# Nanobody design against an SMI1/KNR4 family protein

The binder covers a set of β-strands rich in leucine and phenylalanine, bordered by polar side chains and the C-terminal tail. This surface belongs to an SMI1/KNR4 family protein from the PVC group of bacteria. All structures and outcomes here are computed rather than measured, so real binding may differ.

Target sequence: MVSTLTPLESAVLEALLQPSGDPFDALRQQLAHASVAKREFSGVGFFTHFSLPTDARIRRDLSDCQLGSIGADIAGLQHGAGFLLFVRDGVVSFLEGFSYDEPWPAEVKEFRVYAHQTI

Starting nanobody: QVQLQESGGGLVQPGGSLRLSCAASGRTSSILFMGWFRQAPGKGREFVASIYMRGDWTDYTDSVKGRFTISRDNAKNTMYLQMNNLKPEDTATYYCARLLVGVGGIDKDGASHWGQGTQVTVSS

Here is the predicted structure of the unmutated complex.
């Protein structure tokens, strides 16, 4: 089972999946059973890939989508960060976090997540 | 301010190919998703394909899967649509667009910015 989510990842995923109903209920249940397969860093952000290798709750009726209603203020970033959760083939695929034209901090120590309408 | 400019349309026989380009200028660093839409005479605009500009993610409407390929060149701030095996039903004005992501995902029925359109005509 699971490699740990970072505090930032946990806060972002909780906020992104706060609404009730589908796809949020289904994705929340999937993430409860998921593990972190790998993390990649891009210089301006990260990709956290999930694995659902067992009989987790795949929902083939879910459309492919990208959820992106959550940003964060992060120490070291003047313009904050955005996040996208990618869903394909009825299952969570990866979470991406990214800055806006700034190097990603070596360590994320202090942050505050917030909701925004669109990005 | 973002500006979008399409090119590459034309007249082609059924079975032929065209490559559309969409050059983005202005404040392009804020663009996450771009897409292609098309509008045939007497019909509304319909989604064709979308691409994530910061990573590997594409989406296509069913009628073009396997025939159309969307791609990008971030060094040029340009998105492309390679259209192969064209059919008369592909005849339309093609628009590039900047797409927004909200609480429920991408809004395929609307975009924040549109290009002027480029005509694709597939005729015997």
């Amino acid at each position: 089972m699971v490699s740990t989510l970072t505090p930032l990842e946990s806060a972002v995923l909780e906020a992104l999946l706060q609404p009730s109903g589908d796809p949020f209920d289904a994705l929340r249940q999937q993430l409860a059973h998921a593990s972190v397969a790998k993390r990649e860093f891009s210089g301006v952000g990260f990709f956290t890939h999930f694995s659902l290798p067992t009989d987790a709750r795949i929902r083939r009726d879910l459309s492919d989508c990208q959820l992106g209603s959550i940003g964060a203020d992060i120490a070291g970033l003047q313009h904050g960060a955005g996040f996208l959760l990618f869903v394909r083939d009825g299952v969570v695929s990866f979470l991406e976090g990214f800055s806006y034209d700034e190097p990603w901090p070596a360590e994320v120590k202090e942050f505050r997540v917030y909701a925004h309408q669109t990005i | 301010q973002v500006q979008l400019q399409e090119s590459g349309g034309g007249l082609v026989q059924p079975g032929g190919s065209l490559r559309l380009s969409c050059a983005a200028s202005g404040r392009t660093s804020s663009i996450l998703f771009m897409g292609w839409f098309r509008q045939a005479p007497g019909k509304g605009r319909e989604f064709v394909a979308s691409i994530y500009m910061r990573g590997d993610w594409t989406d296509y409407t069913d009628s073009v899967k396997g025939r159309f390929t969307i791609s990008r060149d971030n060094a040029k701030n340009t998105m492309y649509l390679q259209m192969n095996n064209l059919k008369p039903e592909d005849t339309a004005t093609y628009y590039c667009a900047r797409l927004l992501v909200g609480v429920g995902g991408i809004d395929k029925d609307g975009a924040s910015h549109w290009g002027q359109g480029t005509q694709v005509t597939v005729s015997s």

Numbering is sequential along each chain. Every change is in the binder and is made on the current lead, initially the starting nanobody.

## 1. L32->N/V103->Y/K108->G

L32 in CDR1 rests on target F98 and I119. In CDR3, V103 meets target S69, and K108 has no steady partner. With these changes, the binder is expected to underperform the current lead. No reliable pose emerges; losing the hydrophobic L32 is one possible cause.

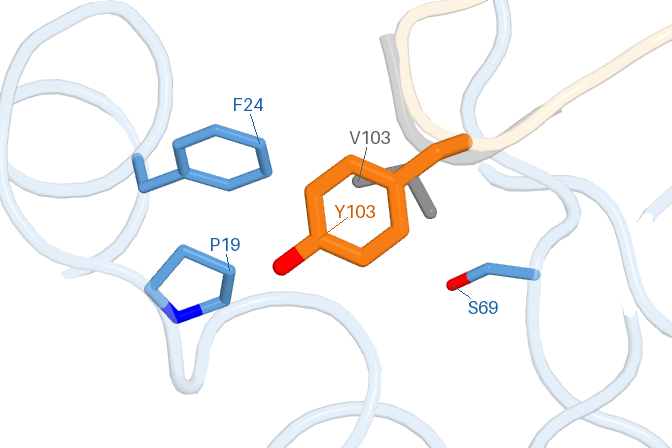
V103->Y near target P19, F24 and S69, with the old side chain gray, the new one orange and target residues blue. In every panel, a dashed line is a polar contact in that particular model; only those that persist from model to model count as bonds in the text.

## 2. L32->F/T58->Q/I106->S

L32 touches target F98 and I119, the backbone of T58 (CDR2) hydrogen-bonds to target R88, and I106 (CDR3) grazes target Q66. This candidate's predicted binding falls below the current lead's.

F32 keeps only target F98, Q58 retains the backbone bond, and S106 has no stable contact. CDR3 gains contacts with target Q66 and I119, but binder F33 leaves target L84, which may outweigh them.

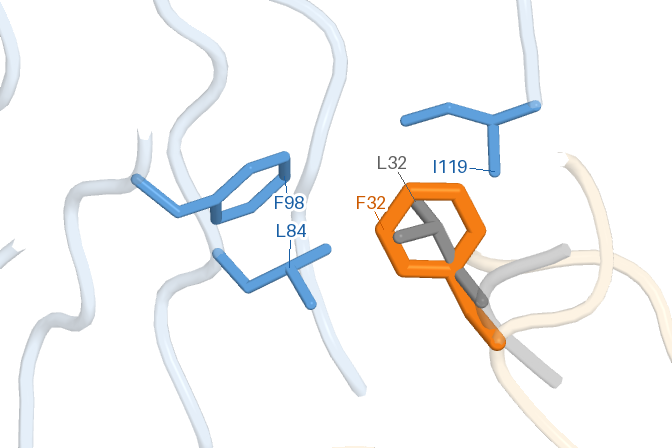
L32->F with target L84, F98 and I119.

## 3. V101->Y

V101 in CDR3 sits against target L67 and L84 and pairs backbones with target I119. The prediction flags a large affinity loss. The binder cannot be placed with confidence, suggesting that tyrosine is too bulky for this spot.

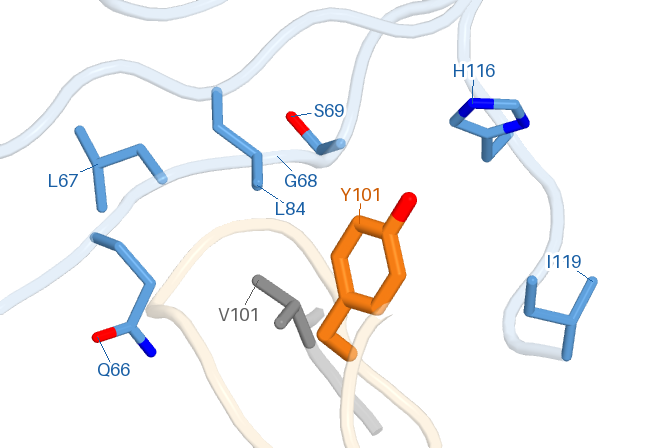
V101->Y among target L67, L84 and I119.

## 4. Y52->E/V101->N/V103->S

Y52 in CDR2 covers target L84 and F86 and hydrogen-bonds to target E96. V101 contacts target L67, L84 and I119, and V103 meets target S69. Upon these changes, the complex is predicted to form far less readily, and its geometry is uncertain. Polar groups probably suit the hydrophobic patch poorly, and E52 may repel target E96.

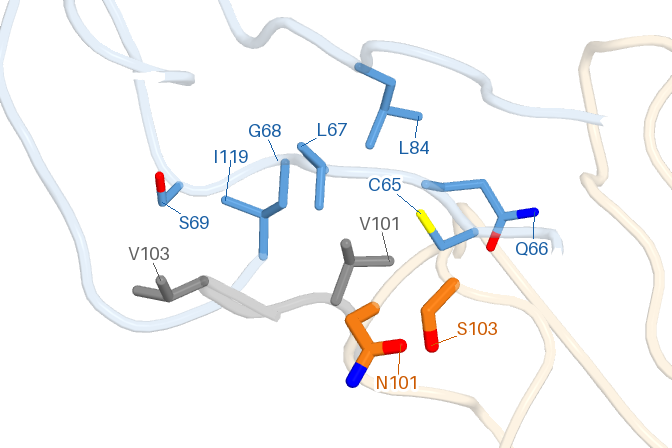
V101->N/V103->S laid onto the earlier pose, near target L67, S69 and L84.

## 5. G105->S

G105 in CDR3 lightly brushes target Q66 and L67. With serine here, the binder is expected to fall far behind the current lead. No dependable pose results. The loop may need glycine's lack of a side chain, or the backbone angles it allows.

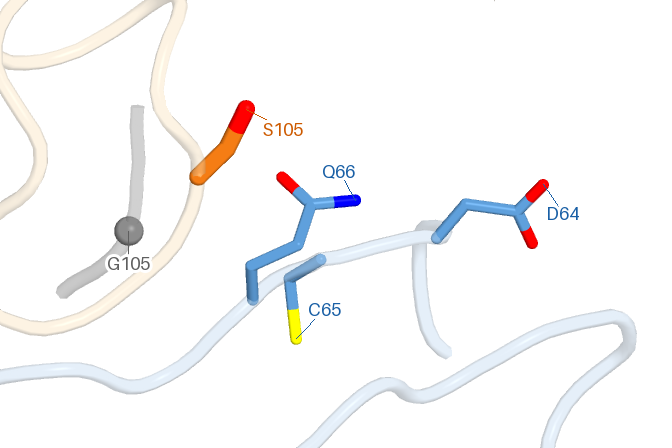
G105->S beside target D64, C65 and Q66.

## 6. G105->T

The same glycine, next to target Q66 and L67, becomes threonine. Modelled binding underperforms the current lead, again without a trustworthy pose. This fits a preference for glycine, though nothing in the contacts explains why the larger threonine costs less than serine.

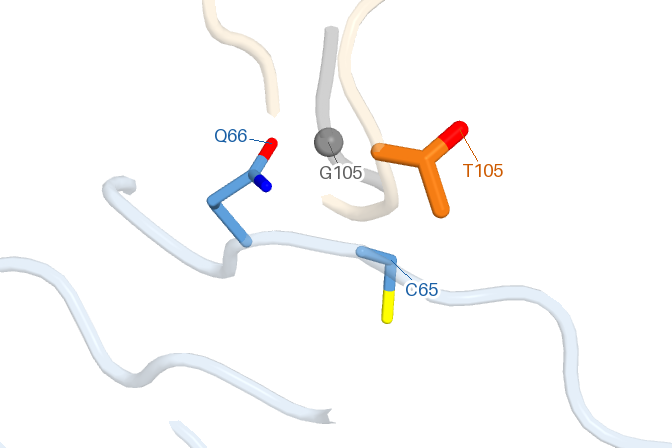
G105->T beside target C65 and Q66.

## 7. G55->I

G55 in CDR2 makes no lasting contact with the target. The prediction flags an affinity gain, and this candidate becomes the current lead.

I55 lies against target F47 and F94, probably burying aromatic surface that glycine leaves uncovered. Neighbouring binder R54 gains a salt bridge to target E96, while binder W57 loses target Q66.

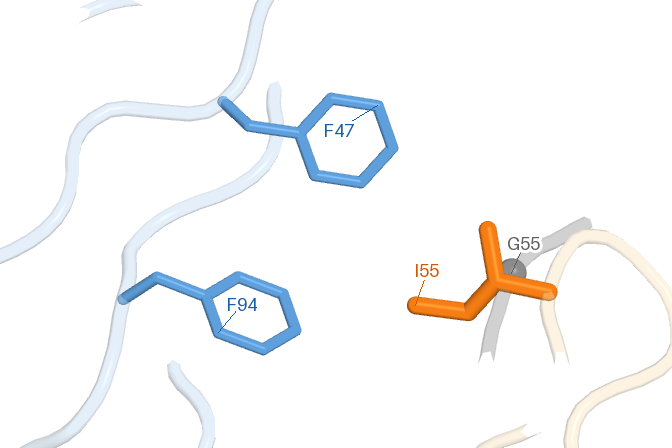
G55->I with target F47 and F94.

## 8. L32->Y

L32 leans on target F98 and I119. With tyrosine here, the complex is predicted to form about as readily, and the change is not kept. Y32 holds both partners and adds target Y100, so an extra contact need not improve a design.

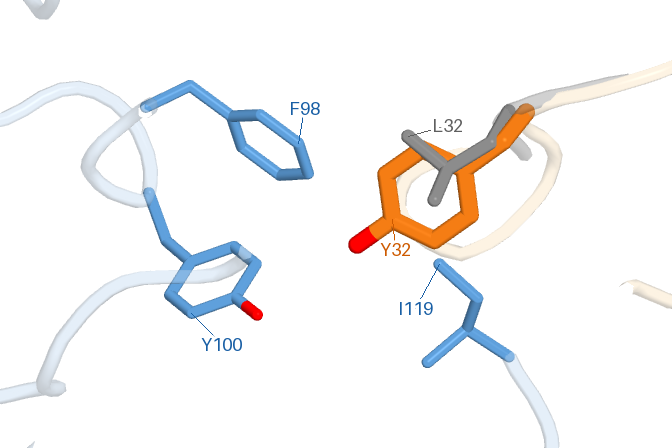
L32->Y with target F98, Y100 and I119.

## 9. L32->Y/G104->D/I106->L

L32 contacts target F98 and I119. In CDR3, G104 skims target F24 and L67, and I106 skims target Q66. With all three changes, the binder is expected to outbind the current lead, which it replaces.

Y32 rests on target F98 and Y100, and D104 just reaches target L67. L106 packs against target Q66 and pairs backbones with it. Binder V101 gains packing on target I119, while V103 loosens from target S69. Since L32->Y alone is neutral, the CDR3 changes probably contribute, perhaps by seating that loop better.

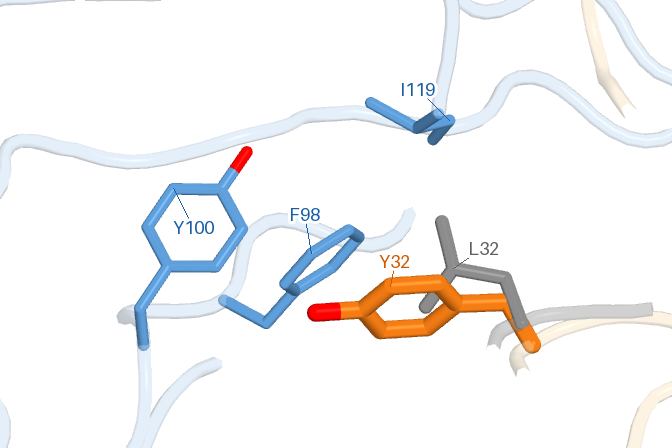
L32->Y in this combination, with target F98, Y100 and I119.

## 10. F33->D

F33 in CDR1 lies across target Q66, L84 and F86. This candidate's predicted binding is far below the current lead's, with no convincing pose. Aspartate likely gives up the ring's packing and forces a charge against nonpolar surface.

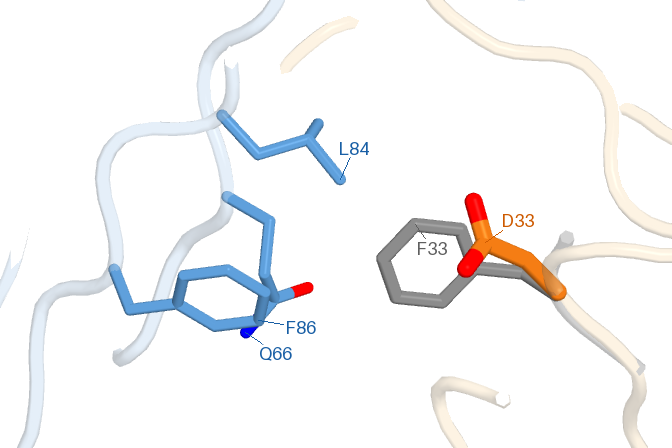
F33->D laid onto the earlier pose, with target Q66, L84 and F86.

## 11. R54->W/T58->W/K108->H

R54 forms a salt bridge with target E96 and leans on target F98. T58's backbone bonds to target R88, and K108 lacks a regular partner. The prediction flags a large affinity loss and leaves the pose unresolved. The missing salt bridge or the added bulk could be responsible.

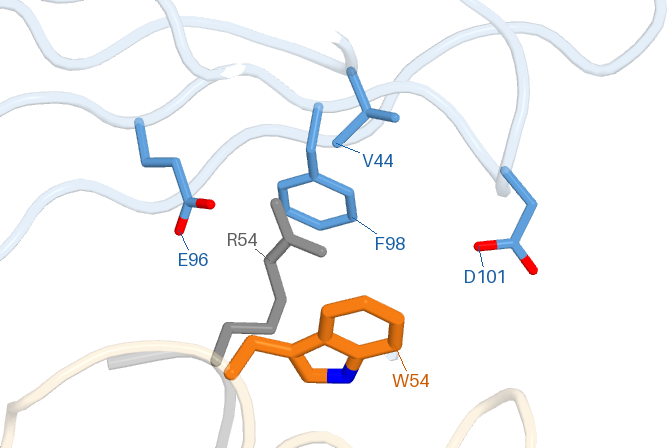
R54->W laid onto the earlier pose, near target V44, E96 and F98.

## 12. F33->T

F33, over target Q66, L84 and F86, becomes threonine. Upon this change, the complex is predicted to form far less readily.

T33 makes no steady contact. Binder W57 and V101 pick up target Q66, but V101 loses packing on target G68 and I119, and binder L106 loses its backbone bond. Since an uncharged replacement also fares badly, the ring itself probably matters.

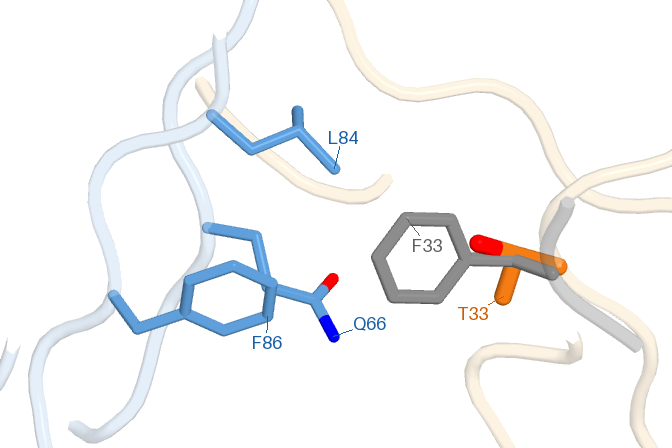
F33->T with target Q66, L84 and F86.

## 13. Y52->T/R54->H/L106->V

Y52 covers target L84 and F86, R54 touches target F98, and both engage target E96. L106 holds target Q66. With these changes, the binder is expected to trail the current lead by a wide margin. Its placement is uncertain; the shorter side chains may no longer reach their partners.

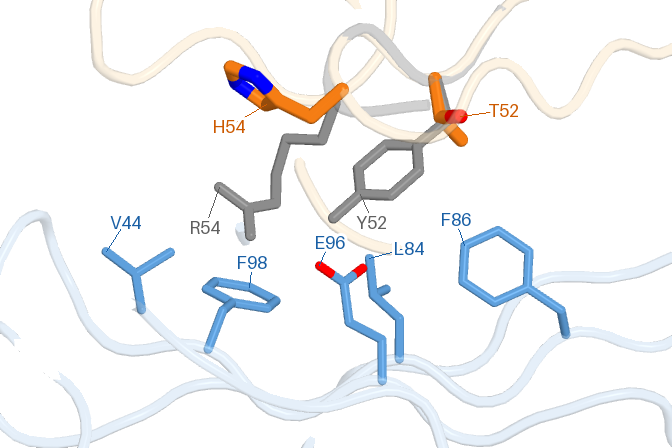
Y52->T/R54->H laid onto the earlier pose, with target L84, F86, E96 and F98.

## 14. W57->L

W57 in CDR2 spans target F86, R88 and F94. The candidate's computed binding is weaker than the current lead's.

L57 keeps target F86 and R88 but misses F94. Binder V101 also loses packing on target I119, and L106 its backbone bond to target Q66. Leucine seems too small to replace the broad indole ring.

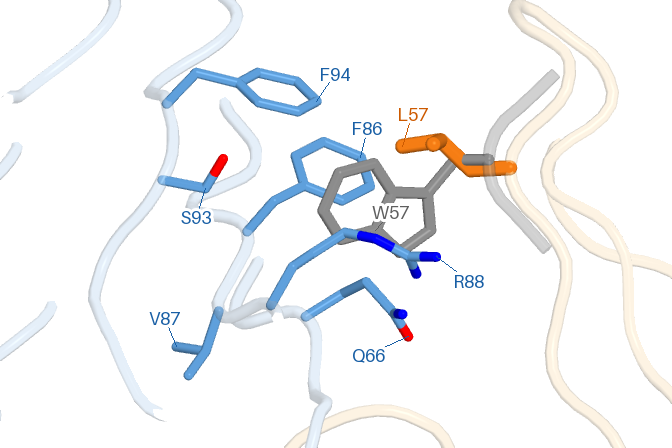
W57->L with target F86, R88 and F94.

## 15. I55->R/L100->I/V103->Y

I55 sits on target F47 and F94. In CDR3, L100 grazes target I119, and V103 grazes target F24 and S69. The prediction flags an affinity loss.

R55 keeps target F47 and forms a salt bridge with E40, but leaves F94. I100 meets target I119, and Y103 reaches target P19. These additions may not repay the lost hydrophobic cover, though no single change can be blamed.

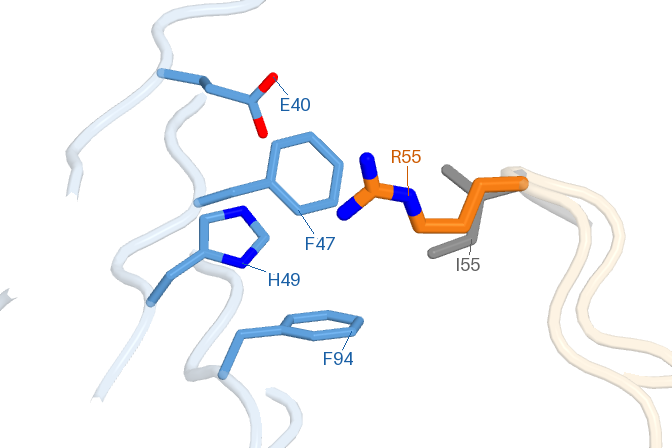
I55->R with target E40, F47 and F94.

## 16. V103->D

V103 has only glancing contact with target F24 and S69. Upon this change, the complex is predicted to form more readily, and the candidate becomes the current lead. D103 lies against target H116 and hydrogen-bonds to it, a polar pairing that likely suits the edge of the site better than a loosely held valine.

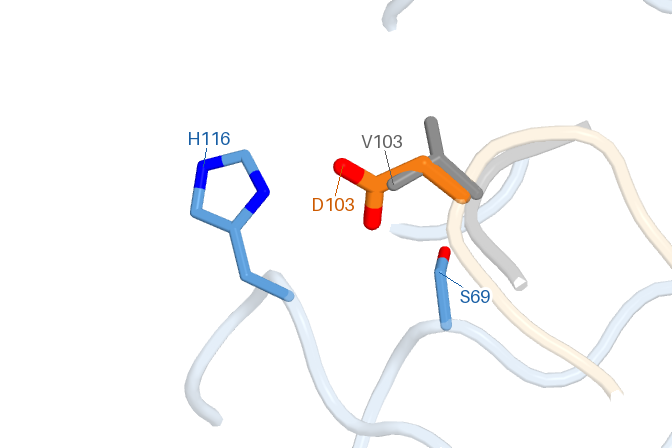
V103->D with target S69 and H116.

## Final design

The best design carries L32->Y/G55->I/V103->D/G104->D/I106->L. It is predicted to bind far better than the start, with a confidently modelled interface.

Final sequence: QVQLQESGGGLVQPGGSLRLSCAASGRTSSIYFMGWFRQAPGKGREFVASIYMRIDWTDYTDSVKGRFTISRDNAKNTMYLQMNNLKPEDTATYYCARLLVGDDGLDKDGASHWGQGTQVTVSS

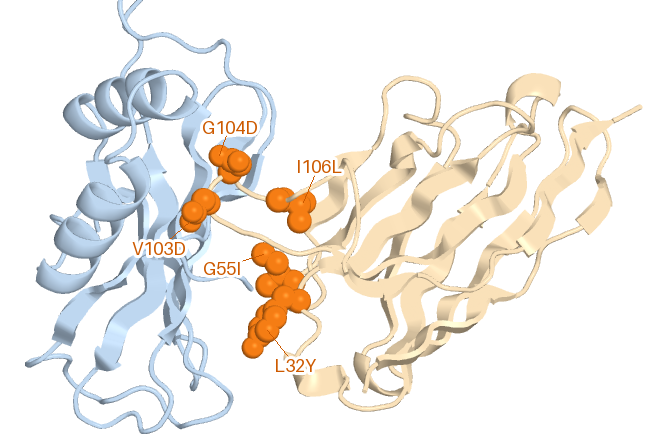
The final complex, with the target pale blue, the binder pale orange and side chains that differ from the start as orange spheres.

## What this target wants from a binder

The predictions favor aromatic binder residues F33, Y52 and W57 over the patch formed by target L84, F86 and F94, with hydrophobic I55 extending the cover to target F47. In CDR3 they favor compact V101 against target L67 and L84, glycine at 105, and backbone pairing from V101 and L106 to target I119 and Q66.

Around this core, the favored design matches polar partners: Y52 and R54 with target E96, D103 with target H116, and the unchanged D59 with target Q66 and R88. Binder position 32 accepts leucine or tyrosine against target F98.

The predictions argue against shrinking the binder's core aromatics, putting polar groups on the hydrophobic patch, placing a bulky ring at 101, or adding a side chain at 105.